The target was heat shock protein 70, represented by this sequence: MAGDGIAPAIGIDLGTTYSCVGVWGNGQVEIIPNDQGNRTMPSCVSFSDTGRFIGEGAKNQLSINPTHTIYDSKRLIGRRFNDAKLQEDMKLWPFEIIKGSSDIPKIVVDYNGEKREFFPEEISSMVLMKLKDVAEAYLGDTVIDAVITVVTARNFRS

The starting design was a 63-residue minibinder: MALKEVKPKEKSLKEKVKRLYLDEENNVIIAELKDGRYTFAFAHKGKNSFRWGEDGENYEFER

Folding the sequences together gives this model.
Amino acid sequence: MAGDGIAPAIGIDLGTTYSCVGVWGNGQVEIIPNDQGNRTMPSCVSFSDTGRFIGEGAKNQLSINPTHTIYDSKRLIGRRFNDAKLQEDMKLWPFEIIKGSSDIPKIVVDYNGEKREFFPEEISSMVLMKLKDVAEAYLGDTVIDAVITVVTARNFRS
Amino acid sequence: MALKEVKPKEKSLKEKVKRLYLDEENNVIIAELKDGRYTFAFAHKGKNSFRWGEDGENYEFER
């Protein structure tokens, strides 16, 4: 059965608060622990003038760097800045969100000594790339195939 | 680096997605579906392709 388990494929559950990655190989699914032994990773990114943290390291920055530690970005995807529910949610987040083109929310941080604006999708992409890096380190190989099994959905309420 | 809108090549992909974006820094495809949901995939390095969907089909795009 060399062909159906030979190339490592990973699966990522991109959660609003936590994410995880598993590997498919040799007909099995195995959840990949990170370098600290944790089977989940916070869906969190923290920015500073010296760099960027993703995952557990980012969550650990929340108390000392709350306005540049980004979480819940999945809740922003597909929503308009002027959405009344989003405006209410923004009162609960310590990080800055501005109105971008076409009423799309953008996150503003200080990163490497300059202000940067990111789409919420870009924050989620950073989390995904970190999970891929974790999987590649665990496997000792490049990962080509990945399935991301969690999608966003946001419907307007009339 | 900003998201770059890219074009799906296959008719079947065009029928499912409203817009397709590439995050070049992280090598991630972001698919805005016609029903308003968003999904993600990794772009294959050095190629304009990605594996996506429940069946894991390979799709191509134009930058």

The site combined a target helix, running through Glu121, Ser125, Leu128 and Lys132, with neighbouring strands and loops. The binder laid its own strands across it, with Phe40 and Phe42 among the target's leucines and isoleucines. All structures and binding changes here came from computation, and none was observed in an experiment. Each variant was made from the working design, meaning the best so far, and every replacement was in the binder.

The first variant, Asp23→Glu with Ile30→Val, came out behind the starting design in the prediction. Asp23 had rested on the target's Ser125, near the like charge of Glu122, and Ile30 on its Glu121. Glutamate kept the negative charge while valine shortened the reach, but the variant could not be placed reliably, so the cause stayed uncertain.

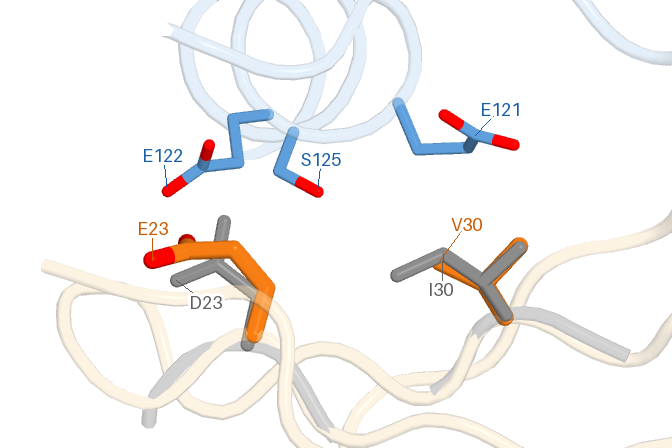
Asp23→Glu and Ile30→Val are shown with old side chains gray, new ones orange, and target residues Glu121, Glu122 and Ser125 blue. These views use one predicted model apiece and draw its polar contacts as dashes; some don't hold up in repeat predictions, and the text doesn't count them.

Ala2→Glu with Val28→Ile fell far behind. Ala2 had grazed the target's Glu122, and Val28 had sat against its Ser125. No dependable binding position emerged, leaving charge repulsion and crowding against the helix as possible explanations.

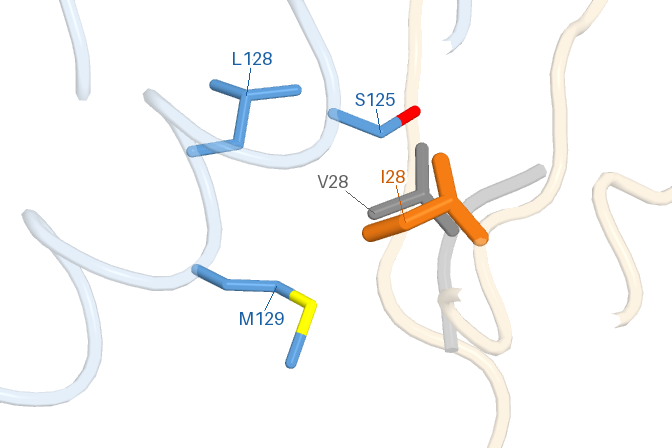
Val28→Ile is shown beside target Ser125, Leu128 and Met129.

The prediction put Ala2→Tyr with Phe40→Leu far behind as well. Phe40 had nestled among the target's Leu14, Ile77, Ser124, Leu128 and Ile148. Leucine may have underfilled that largely hydrophobic space, although the placement was uncertain and the bulky new tyrosine could also have mattered.

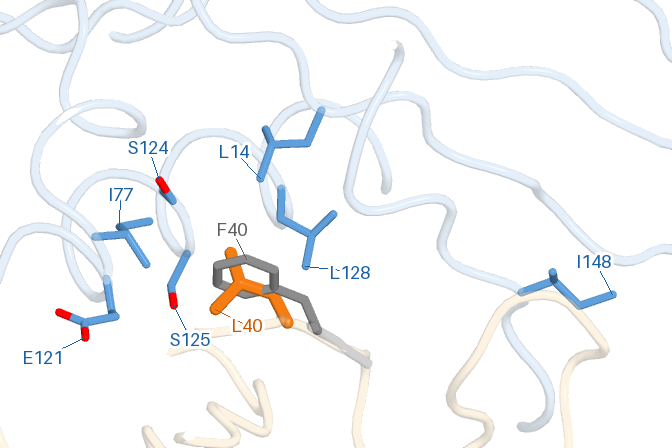
Phe40→Leu appears among target Leu14, Ile77, Ser124, Leu128 and Ile148.

Next, Leu3→Ile with Arg51→Leu came out behind. Leu3 had lain against the target's Phe119 and Glu122, and Arg51 against its Asp145. The pair moved a side-chain branch toward the backbone and removed a positive charge beside an acid, but the new contacts could not be read with confidence.

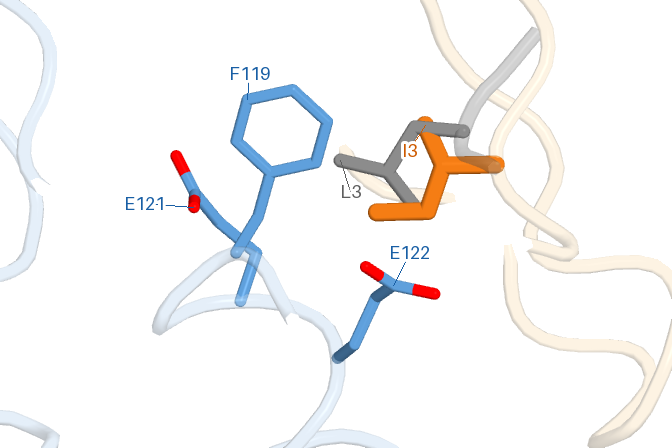
Leu3→Ile is drawn with target Phe119, Glu121 and Glu122.

Leu3→Met with Arg51→Gln also finished behind. A flexible hydrophobic chain and a neutral polar one apparently served less well, together, than the original pair. Again there was no trustworthy structure to say why.

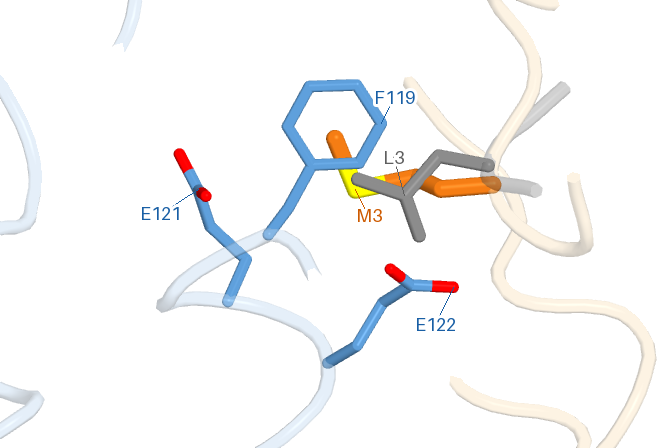
Leu3→Met is shown near target Phe119, Glu121 and Glu122.

Phe42→Asp with Arg51→Val landed far behind. Phe42 had fitted among the target's Ile12, Leu128, Lys132, Ala146 and Ile148. Burying a carboxylate means stripping away its water, a plausible cost in this mostly oily patch, though the variant had no settled position and had lost Arg51 too.

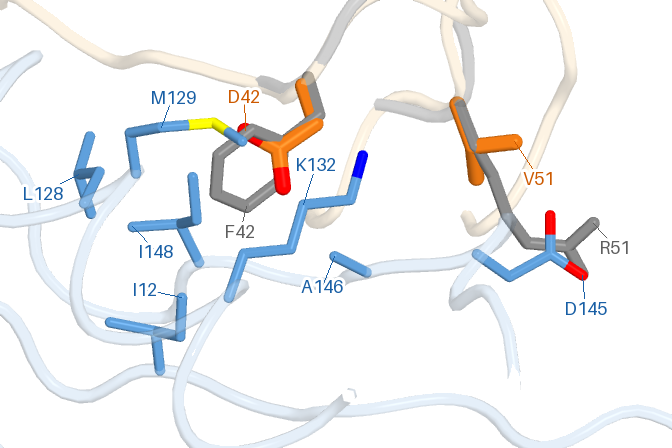
Phe42→Asp and Arg51→Val are overlaid on the earlier design's pose, with target Ile12, Leu128, Lys132, Asp145 and Ile148.

With Asp23→Glu and Phe42→Glu, the design again came out far behind, and its placement was doubtful. The longer acid at position 42 seemed no substitute for the ring, even with the target's positive Lys132 nearby, although position 23 may have shared the blame.

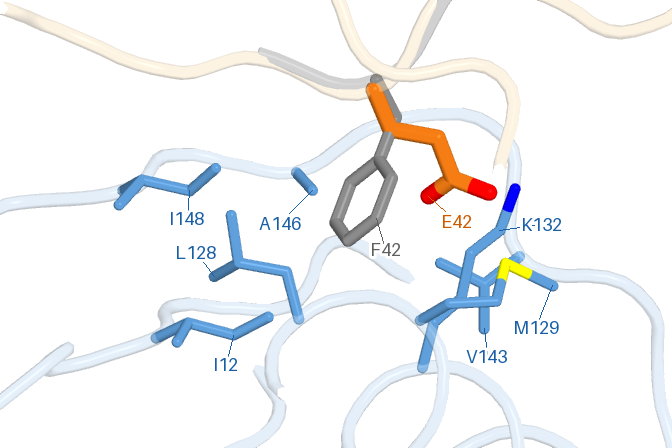
Phe42→Glu is superimposed on the earlier design's pose, among target Ile12, Leu128, Lys132 and Ile148.

Arg51→Phe with Asn58→Arg came out far ahead in the prediction. Where Arg51 had leaned on the target's Asp145, Phe51 covered both Asp145 and Ala146. Asn58 had lacked a steady partner, whereas Arg58 formed a salt bridge with that same aspartate, and the binder's Phe40 also gained contact with the target's Val150. A flat ring for packing and a separate charge for pairing plausibly suited this loop, but this variant could not apportion the credit. It became the working design.

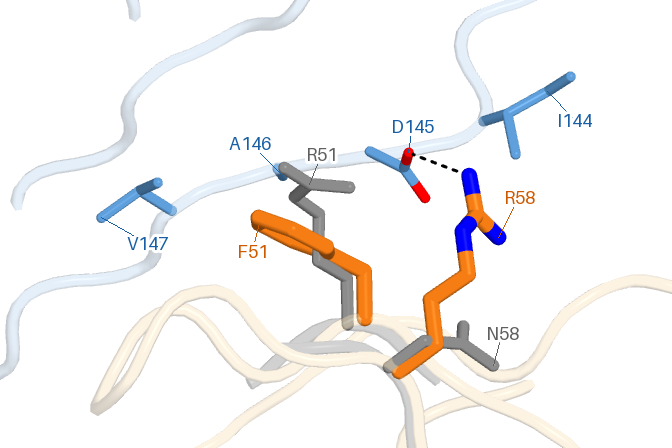
Arg51→Phe and Asn58→Arg are shown with target Ile144, Asp145, Ala146 and Val147.

Against that new working design, Glu25→Leu with Ile30→Val fell far behind. Glu25 had made no lasting contact, and leucine only brushed the target's Arg116. Val30 still met the target's Glu121, and the binder's Asp23 even gained a hydrogen bond to target Ser125. These contacts did not explain the loss.

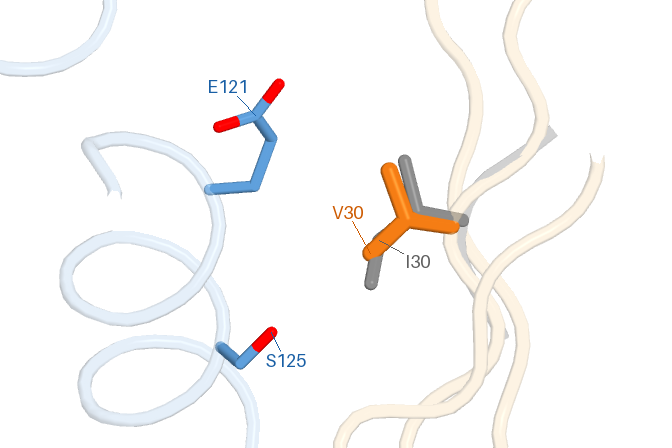
Ile30→Val appears beside target Glu121 and Ser125.

Tyr38→Gln with His44→Tyr ended far behind. Tyr38 had rested on the target's Ile77 and Gly78, while His44 had touched its Ile144 and hydrogen-bonded to its Asp145. Losing a ring at one position or enlarging one at the other could have spoiled the fit, but the modelled complex was too uncertain to tell.

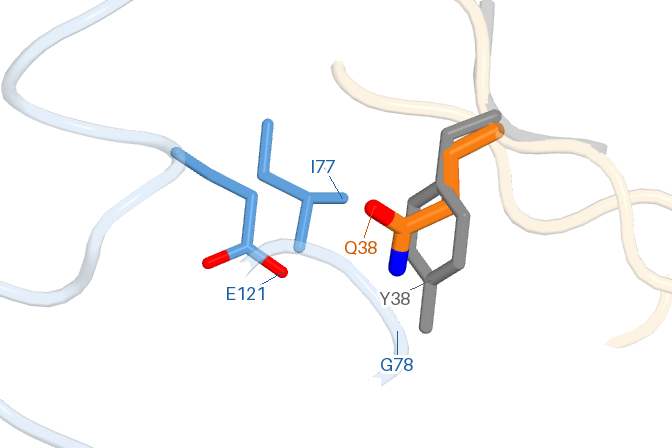
Tyr38→Gln is overlaid on the earlier design's pose, near target Ile77, Gly78 and Glu121.

Tyr38→Phe with Arg58→Val came out about level, so the working design stayed unchanged. Phe38 kept the contacts with the target's Ile77 and Gly78 and added Glu121, and the binder's Asp23 gained a hydrogen bond to target Ser125. Val58 lost the salt bridge and found no steady contact. Either that bridge contributed little, or the gains elsewhere offset its loss.

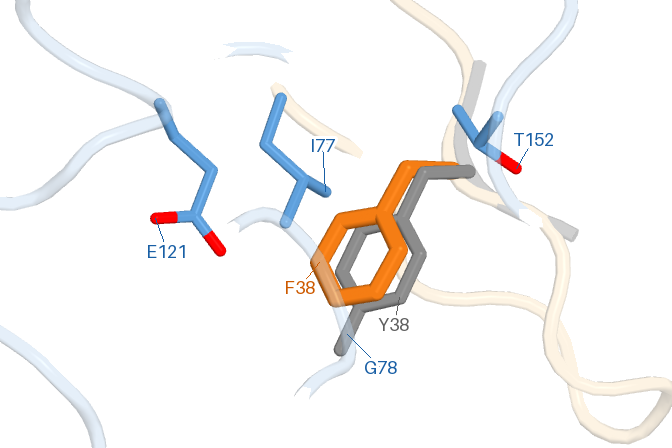
Tyr38→Phe is drawn with target Ile77, Gly78, Glu121 and Thr152.

Pairing Tyr38→Phe with Phe51→Ile put the design far behind. Phe38 made the same contacts as in the previous variant, but Ile51 only skimmed the target's Asp145 and Ala146. Added contacts, from binder Asp23 to target Ser125 and binder Phe40 to target Ile77, did not make up the difference. The comparison suggested that position 51 needed the ring's breadth, and that hydrophobicity alone was insufficient.

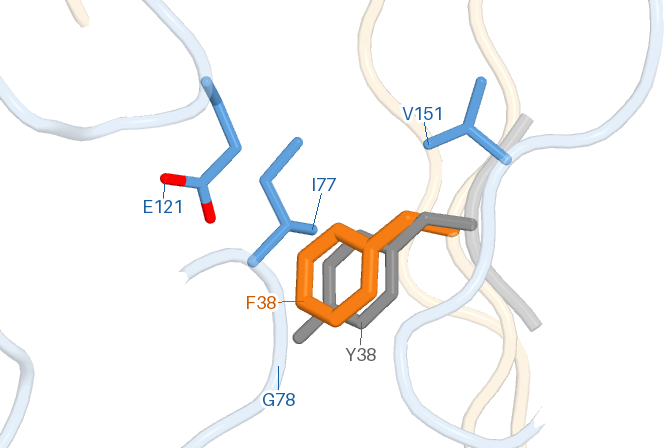
Tyr38→Phe is shown beside target Ile77, Gly78, Glu121 and Val151.

Glu25→Asp with Ile30→Met was predicted far behind, with no reliable arrangement on the target. Of the original pair, only Ile30 had made steady contact, with the target's Glu121. Flexible methionine may have fitted there less snugly, or aspartate may have altered the binder's loop.

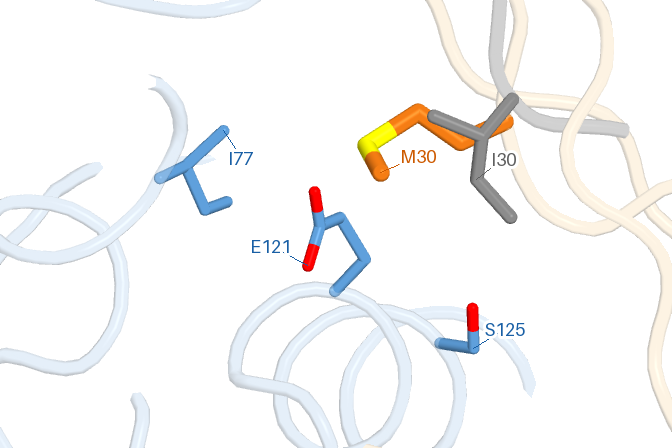
Ile30→Met is superimposed on the earlier design's pose, with target Ile77, Glu121 and Ser125.

Val28→Leu with Phe42→Trp likewise came out far behind. Both added bulk, one at the target's Ser125 and the other in the patch around its Leu128 and Ile148. Overcrowding was a reasonable guess, though no convincing structure was available to support it.

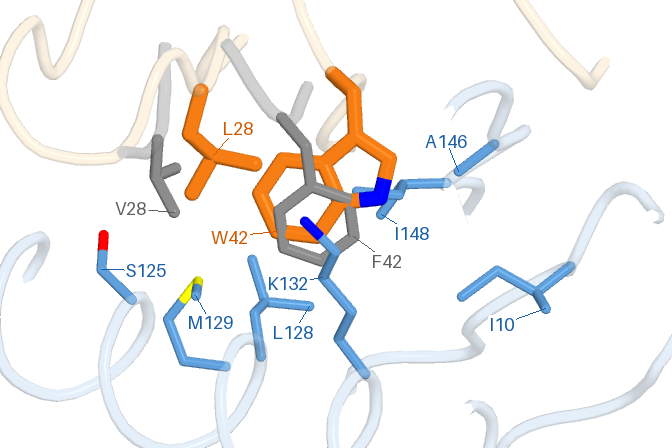
Phe42→Trp and Val28→Leu appear with target Ser125, Leu128, Met129, Lys132 and Ile148.

The prediction placed Asp23→Met with Tyr38→Phe far behind, and left the binding position unresolved. Removing an acid near the target's Glu122 might have looked helpful. Yet Phe38 had appeared in a variant that finished level, so suspicion fell on methionine. The short, polar aspartate perhaps suited the target's Ser125 despite the nearby like charge.

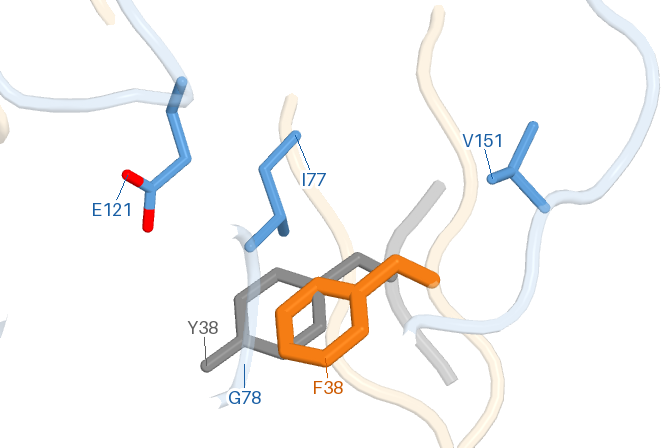
Tyr38→Phe is pictured near target Ile77, Gly78, Glu121 and Val151.

Tyr38→Lys with Phe40→Trp finished far behind. Lysine brought a charge where a ring had met the target's Ile77, and tryptophan needed more room among its Leu14, Leu128 and Val150. Either could have been costly, and the variant's own contacts remained uncertain.

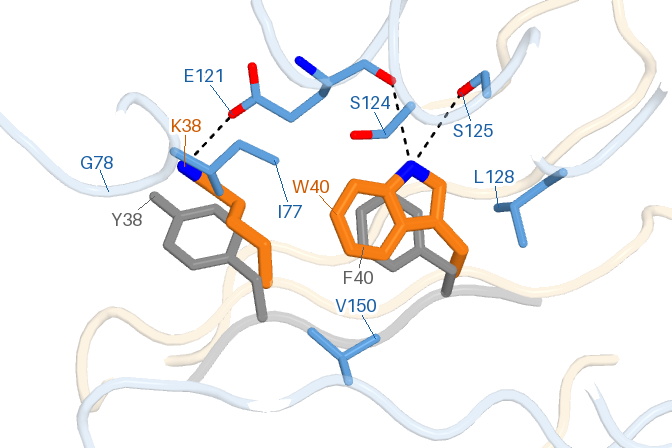
Phe40→Trp and Tyr38→Lys are shown with target Ile77, Gly78, Ser124, Leu128 and Val150.

Phe42→Trp with Phe51→Asn also fell far behind, without a credible placement. It enlarged the ring beside the target's Leu128 and removed the one over its Asp145 and Ala146. The result was consistent with a preference for phenylalanine at both positions, without isolating either.

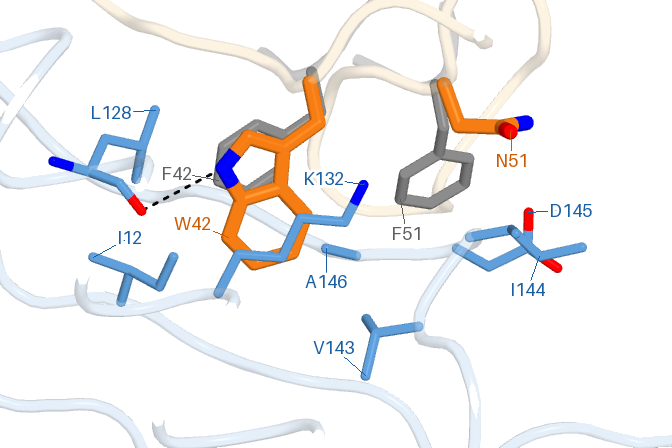
Phe42→Trp and Phe51→Asn are drawn with target Ile12, Leu128, Lys132, Asp145 and Ala146.

His44→Asn with Gly53→Ser came out ahead. Asn44 stayed against the target's Ile144 but gave up the hydrogen bond to its Asp145. Gly53 had hardly reached the target's Val147, whereas Ser53 packed against it and hydrogen-bonded to the backbone of target Ile148. The binder's Tyr38 also picked up target Glu121. A small hydroxyl suits an exposed strand backbone, which may explain the gain, although the replacements were not tested separately. Both were kept.

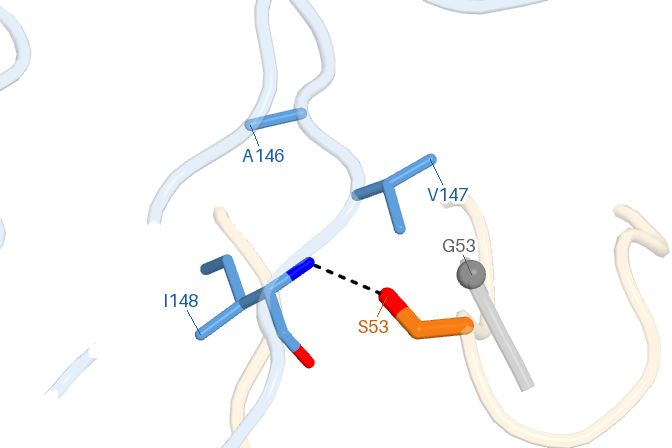
Gly53→Ser is shown beside target Ala146, Val147 and Ile148.

That variant was the best overall, far ahead of the start in predicted binding and with a confidently modelled interface. It carried Arg51→Phe, Asn58→Arg, His44→Asn and Gly53→Ser: MALKEVKPKEKSLKEKVKRLYLDEENNVIIAELKDGRYTFAFANKGKNSFFWSEDGERYEFER

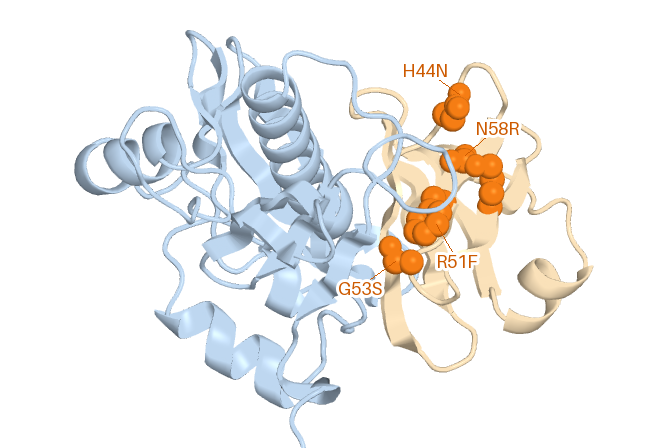
The whole final complex is shown with the target pale blue, the binder pale orange, and side chains that differ from the start as orange spheres.

So what did this target want from a binder? The predictions favored phenylalanines at binder positions 40 and 42, filling the hydrophobic surface around the target's Leu128 and Ile148, flanked by aromatic rings at 38 and 51. Along the target's stretch from Ile144 to Ile148, they favored Phe51 paired with Arg58, whose salt bridge was possibly dispensable, and Asn44 paired with a small hydrogen-bonding serine at 53. Toward the target helix, the best design retained Leu3, Asp23, Val28 and Ile30, along with the untested Asn26.

Since replacements always came in pairs, the warnings were inferences too. The predictions argued against acids at 42, tryptophan at 40 or 42, longer side chains at 23 or 28, and giving up the rings at 38, 40 or 51.